Student: The target is a bacterial flavohemoprotein: MTPEKIELVQGTWARVAPNADQVAVLFYDRLFEIAPEVKPLFKGDMQEQGKKLMQMLSLAVNGLPKLEALVPAVQDMGVRHLDYRVKPEHYDSVGAALLWTLEQGLGEDYTPEVRQAWTETYVTLATVMKDAAAAAAA

The starting binder is a nanobody: QVQLQESGGGLVQAGGSLRLSCAASAASISRYTMGWYRQAPGKERAAAAAASRGGHTRAADSVKGRFTISRDNAKNTVYLQMNSLKPEDTAVYYCAAFDLDNGFTEYWGQGTQVTVSS

Here is the predicted structure of the unmutated complex.
């Protein structure tokens, strides 16, 4: 991740994050549309799940400049949360839902450069989560 | 708010070992992800190692297998064990604490010099 890409991600997230409750609804609605089989993994109060998701995304976005510290913290969250029950193929659907949600929230500001920066961010974090899940299963 | 003080730096011959300590005060390290960073002359500050609250660790590729971070919450202290030291490890080493519950706020120590002679 270049400093320019990190700034793009942080700047666009700052525009979306104030509408966190609405962003979470869009994300889960899209995710369950494209991958309905994951819906049972998200039991409980969806409003609380949405708040936790937005907090985790904010943490991840803020931590991008300090990736070496962020990675072990993400591994902590992956070990403690439902992410162990999410199969590797579901992360593609999560990523697609996230990018689609950002497009809705940013409109014309969702440029190809922004999309690429967010894709790189998501792939990095998803790889960390997949590696942590694989290590725990062995 | 947490205050960090590094110690244990100095001059060491190549191939040698050194253990850095980072004593924390005013807050418990159990709240934070802890890290060691280093800045070589003419270079940007770079990560050396980090340890999460849950015990996950990560070392930079350049030091993997040689440097080990550990934390002792009871002593409120973080350590960096440095083995098989090379001249390119010469740098000022900084202890850092990251408050992930408070917007990823960063707290830094003053740094300790490590010099590895050939």
């Amino acid at each position: 991740m270049t400093p320019e890409k990190i700034e793009l991600v942080q700047g666009t997230w700052a525009r979306v994050a104030p509408n966190a409750d609405q962003v979470a609804v869009l994300f889960y609605d899209r995710l369950f549309e494209i991958a309905p089989e994951v819906k049972p993994l998200f039991k409980g109060d969806m409003q609380e799940q949405g708040k936790k998701l937005m907090q985790m995304l904010s943490l991840a976005v803020n931590g991008l400049p300090k990736l070496e510290a962020l990675v072990p913290a993400v591994q902590d969250m992956g070990v403690r949360h439902l992410d162990y029950r999410v199969k590797p193929e579901h992360y593609d659907s999560v990523g697609a839902a996230l990018l689609w949600t950002l497009e809705q929230g940013l409109g014309e500001d969702y440029t190809p450069e922004v999309r690429q920066a967010w894709t790189e961010t998501y792939v990095t974090l998803a790889t960390v989560m997949k590696d942590a899940a694989a290590a725990a299963a062995a | 708010q947490v205050q960090l003080q590094e110690s244990g730096g100095g001059l060491v011959q190549a191939g040698g070992s050194l253990r850095l300590s980072c004593a924390a005060s005013a807050a418990s390290i159990s709240r934070y992800t802890m890290g060691w960073y280093r800045q070589a002359p003419g270079k940007e500050r770079a990560a050396a190692a980090a340890a999460s609250r849950g015990g996950h660790t990560r070392a930079a590729d350049s030091v993997k297998g040689r440097f080990t971070i550990s934390r002792d919450n009871a002593k409120n202290t973080v350590y960096l064990q440095m083995n098989s030291l090379k001249p390119e490890d010469t740098a000022v080493y900084y202890c850092a604490a990251f408050d992930l519950d408070n917007g990823f706020t960063e707290y830094w120590g003053q740094g300790t010099q490590v010099t590895v002679s050939s």

Where do they meet?

Tutor: Along a mostly helical stretch of the target, from Q55 to R80. The binder's CDR2 loop lies around target P72 and D76, while CDR3 covers L59 through A73. Numbering is sequential along each chain, without an antibody scheme. All structures and binding effects here are computed predictions, not measurements.

Student: In CDR3, L100 rests against target L59 and A73. Does L100→M weaken the interaction?

Tutor: No, it is predicted to tighten, making this candidate the incumbent, the design that edits build on. Methionine keeps both contacts, and binder G103 gains a backbone hydrogen bond to target N62. Perhaps the flexible side chain lets the loop settle.

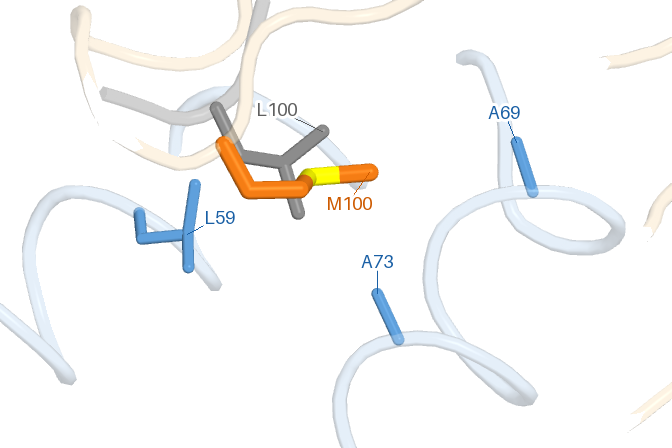
L100→M, with the old side chain gray, the new one orange, and target L59, A69 and A73 blue. Dashes in these pictures mark polar contacts in a single prediction; a bond that most other predictions lack is treated as absent in the text.

Student: CDR2's R53 sits near target R80, another positive charge. Tell me plainly whether R53→K helps or harms.

Tutor: It harms predicted binding, so arginine stays. Lysine's backbone hydrogen-bonds to target D76, but among other shifts, binder G103 loses its bond and F104 leaves target L59 and L70. Those losses may outweigh the gains.

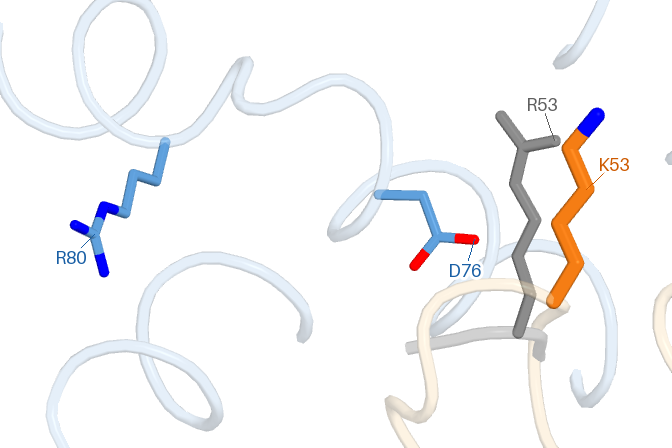
R53→K beside target D76 and R80.

Student: CDR3's F104 touches target L59, N62, G63, K66 and L70. Say we make F104→L: gain, loss or no real change?

Tutor: A large predicted loss, so the incumbent stands. No reliable binding arrangement emerges. Leucine is hydrophobic too, but probably cannot cover the ring's footprint.

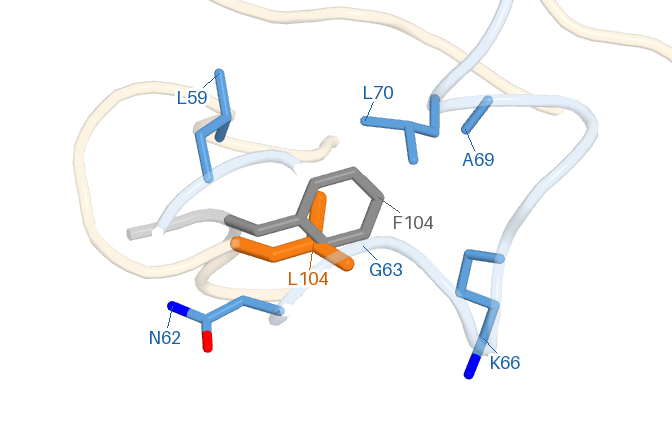
F104→L overlaid on the earlier pose, with target L59, N62, G63, K66 and L70.

Student: CDR2's G54 hydrogen-bonds to target D76 through its backbone. Should I worry about G54→L or welcome it?

Tutor: Welcome it: binding is expected to improve, and the incumbent takes the edit. Leucine keeps that bond and leans against target D76 and R80, plausibly covering surface that glycine leaves bare.

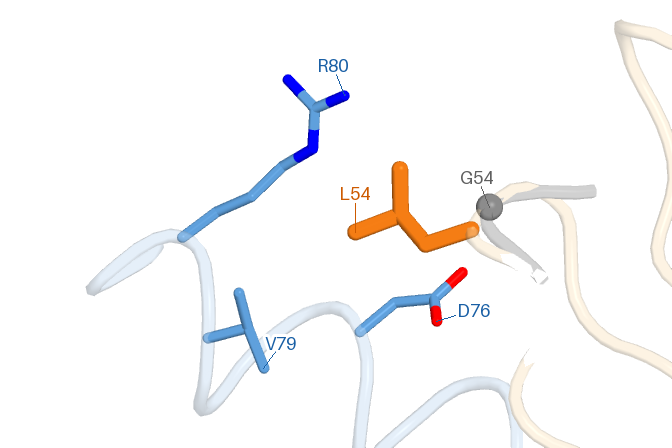
G54→L near target D76, V79 and R80.

Student: CDR3's G103 has that backbone bond to target N62. Would G103→N tighten or loosen the grip?

Tutor: Tighten it, by prediction, and the edit carries forward. Asparagine retains the bond, nestles against target S58 and N62, and hydrogen-bonds to S58 and the L59 backbone. Its amide apparently suits this polar patch. Meanwhile, binder F104 trades target K66 for A69.

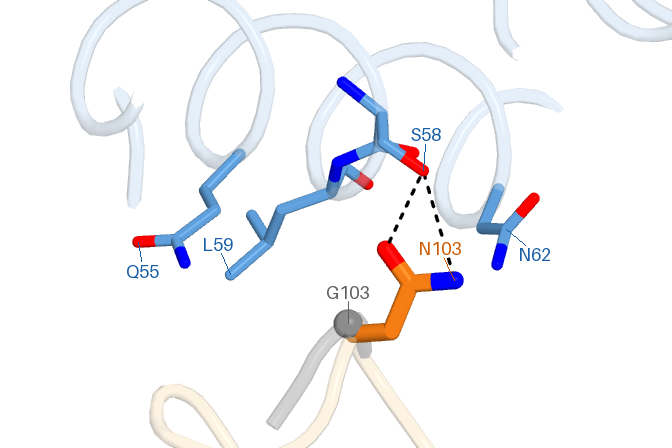
G103→N with target Q55, S58, L59 and N62.

Student: The binder's R58, in CDR2, lies along target E68, V71 and P72. Characterise the outcome of R58→V.

Tutor: Severely impaired binding is predicted, so arginine remains. The candidate has no dependable placement. Valine may be too short to span those residues, and it offers no positive charge near acidic E68.

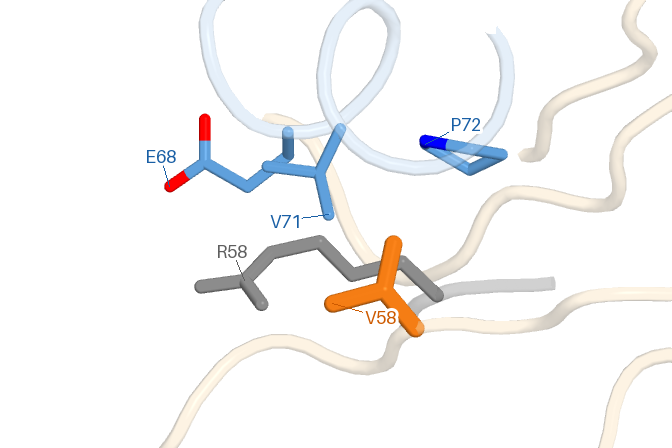
R58→V with target E68, V71 and P72.

Student: Binder N103 hydrogen-bonds to target S58, L59 and N62. Does N103→M weaken the interaction?

Tutor: Yes, the modelled interaction weakens, and asparagine stays. Methionine still touches target S58 and keeps the backbone bond to N62, but the bonds to S58 and L59 disappear. Bulk seems a poor substitute for the amide.

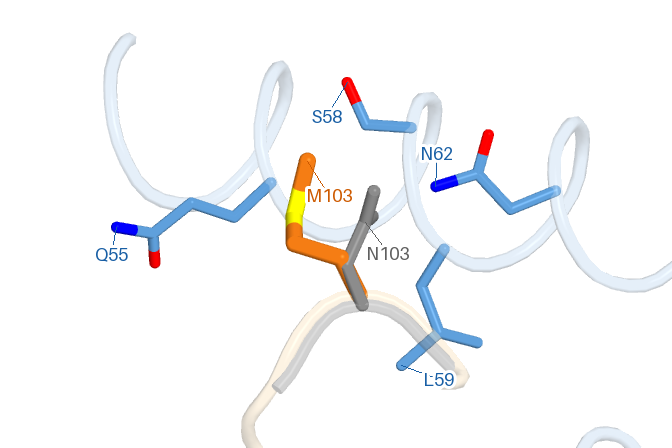
N103→M beside target S58, L59 and N62.

Student: Binder F104 now sits against target L59, G63, A69 and L70. Does F104→S help or harm?

Tutor: It greatly harms predicted binding and is dropped. The complex is too uncertain to read contacts from, but small, polar serine presumably leaves this hydrophobic patch unfilled.

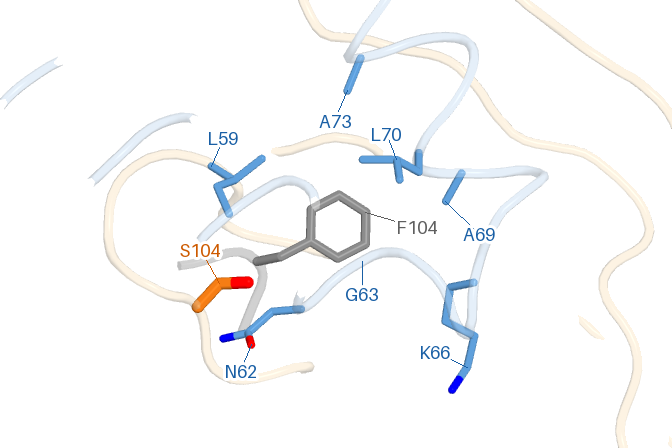
F104→S overlaid on the earlier pose, with target L59, G63, A69 and L70.

Student: CDR2's S52 touches target P72 and hydrogen-bonds to D76. Suppose we introduce S52→T: gain, loss or neither?

Tutor: A large computed loss, so serine is retained. No convincing docking emerges. Threonine keeps a hydroxyl, so its extra methyl may crowd the helix or turn that hydroxyl away.

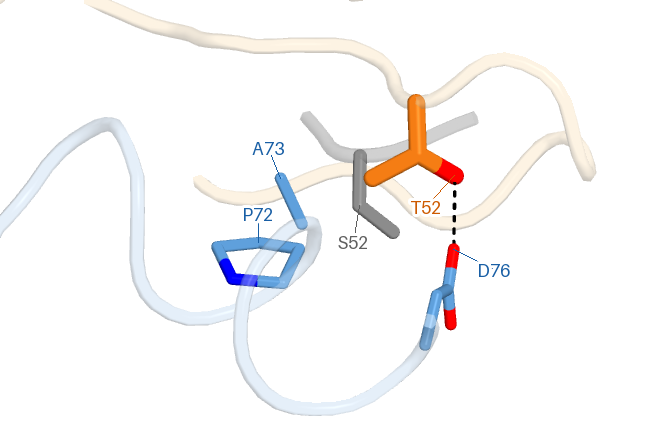
S52→T near target P72, A73 and D76.

Student: Back to binder N103 and its bonds with target S58, L59 and N62. Is N103→S cause for worry or hope?

Tutor: Worry: binding is predicted to worsen, and the incumbent holds. Serine only grazes target N62, suggesting that polarity needs sufficient reach. A new salt bridge between binder R58 and target E68 apparently cannot compensate.

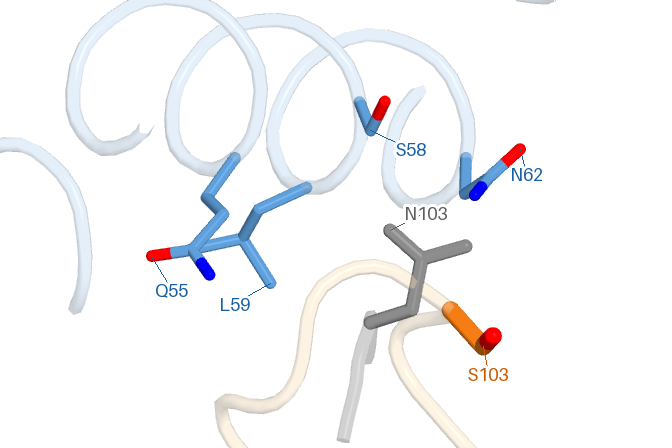
N103→S with target S58, L59 and N62.

Student: In the incumbent, L54 contacts target D76 and bonds to it through the backbone. Would L54→K tighten or loosen the grip?

Tutor: Loosen it sharply, the prediction says, so leucine stays. Lysine preserves both interactions and reaches target R80, but brings two positive charges together. Repulsion is the likely cost.

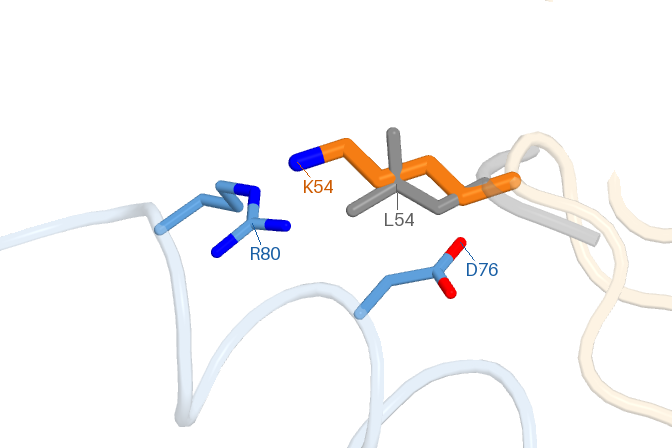
L54→K beside target D76 and R80.

Student: Binder R58 still spans target E68, V71 and P72. How would you characterise R58→W?

Tutor: As greatly impaired in predicted binding, and the candidate is set aside. Like valine, tryptophan yields no trustworthy arrangement. The position may need arginine's flexible reach, its charge, or both.

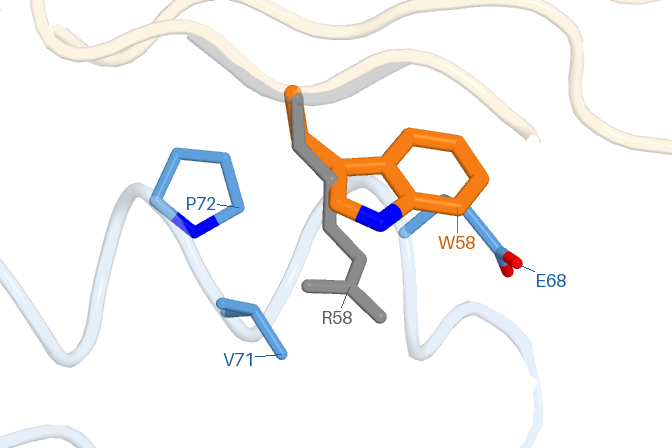
R58→W overlaid on the earlier pose, with target E68, V71 and P72.

Student: CDR2's H56 meets target P72 and Q75 and hydrogen-bonds to D76. Does H56→R weaken the interaction?

Tutor: No, the computed interaction is essentially unaffected, and the incumbent keeps histidine. Arginine touches target Q75 and forms a salt bridge with D76, but leaves P72, while binder R53 loses a backbone bond to D76. These changes may cancel.

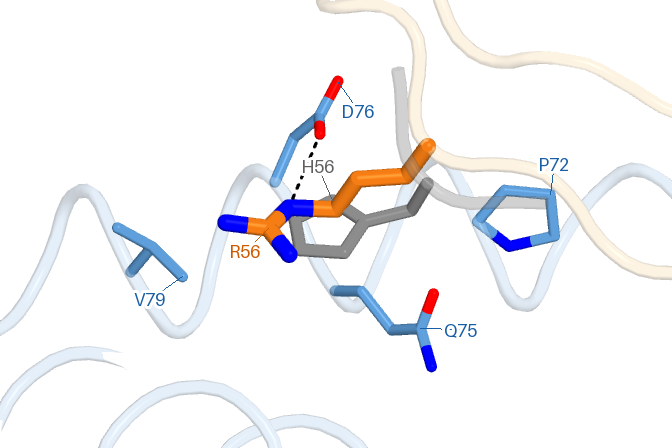
H56→R with target P72, Q75 and D76.

Student: Take binder F104 again, against target L59, G63, A69 and L70. Plainly, does F104→V help or harm?

Tutor: It harms modelled binding severely, so phenylalanine remains. The binder cannot be placed with any certainty. As with leucine, hydrophobicity without the broad ring seems insufficient.

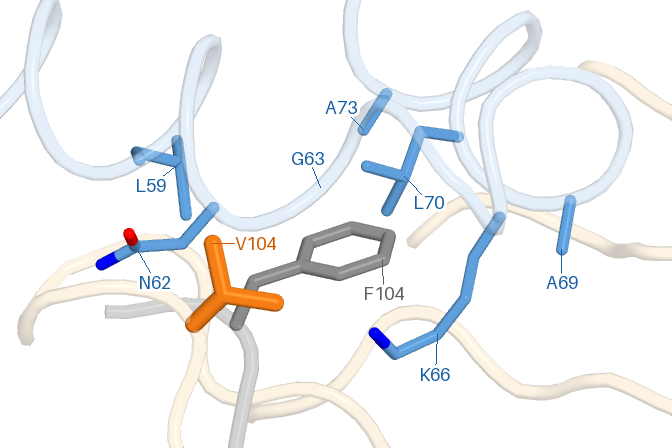
F104→V among target L59, G63, A69 and L70.

Student: CDR3's E106 lies against target K66 and forms a salt bridge with it. Say we make E106→D: gain, loss or no real change?

Tutor: No real change is predicted, and glutamate stays. The shorter aspartate loses the bridge and scarcely reaches K66, which suggests that this charge pair contributes little.

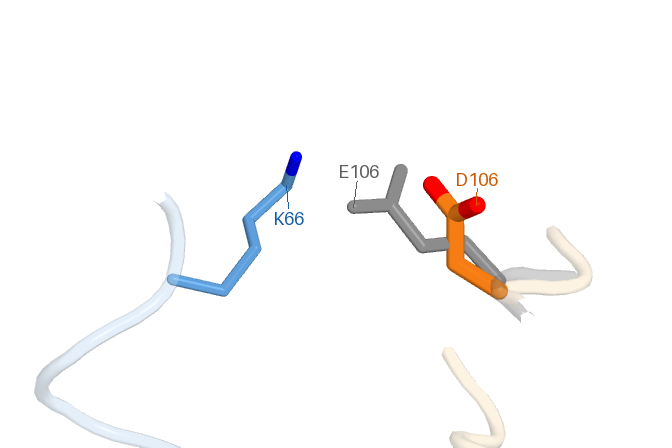
E106→D beside target K66.

Student: Which design comes out best overall?

Tutor: The one carrying L100→M, G54→L and G103→N. It is predicted to bind far better than the start, with a confidently modelled interface.

Its sequence is: QVQLQESGGGLVQAGGSLRLSCAASAASISRYTMGWYRQAPGKERAAAAAASRLGHTRAADSVKGRFTISRDNAKNTVYLQMNSLKPEDTAVYYCAAFDMDNNFTEYWGQGTQVTVSS

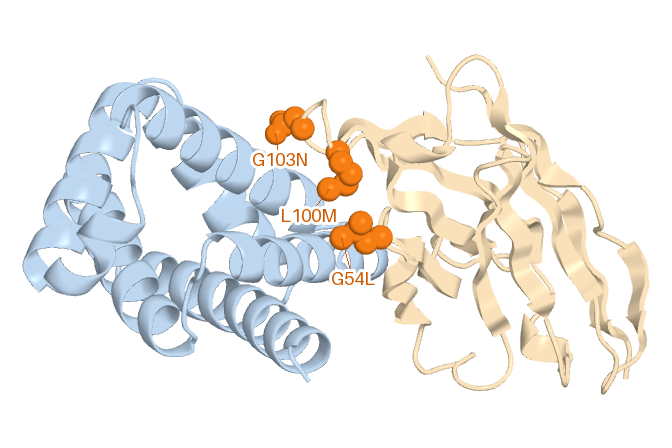
The final complex, with the target pale blue, the binder pale orange, and side chains differing from the start as orange spheres.

Student: So what does this target want from a binder?

Tutor: In CDR3, the predictions favor phenylalanine's ring at 104 over target L59, G63, A69 and L70, asparagine's amide at 103 beside target S58 and N62, and flexible, hydrophobic methionine at 100. In CDR2, they favor little serine at 52 bonding to target D76, uncharged leucine at 54, and long arginine at 58 across target E68, V71 and P72. The binder appears to tolerate arginine at 56 and aspartate at 106.

They argue against shrinking binder F104, swapping N103 for methionine or serine, branching S52, replacing R58 with valine or tryptophan, and putting lysine at 53 or especially 54, where it meets the positive charge of target R80.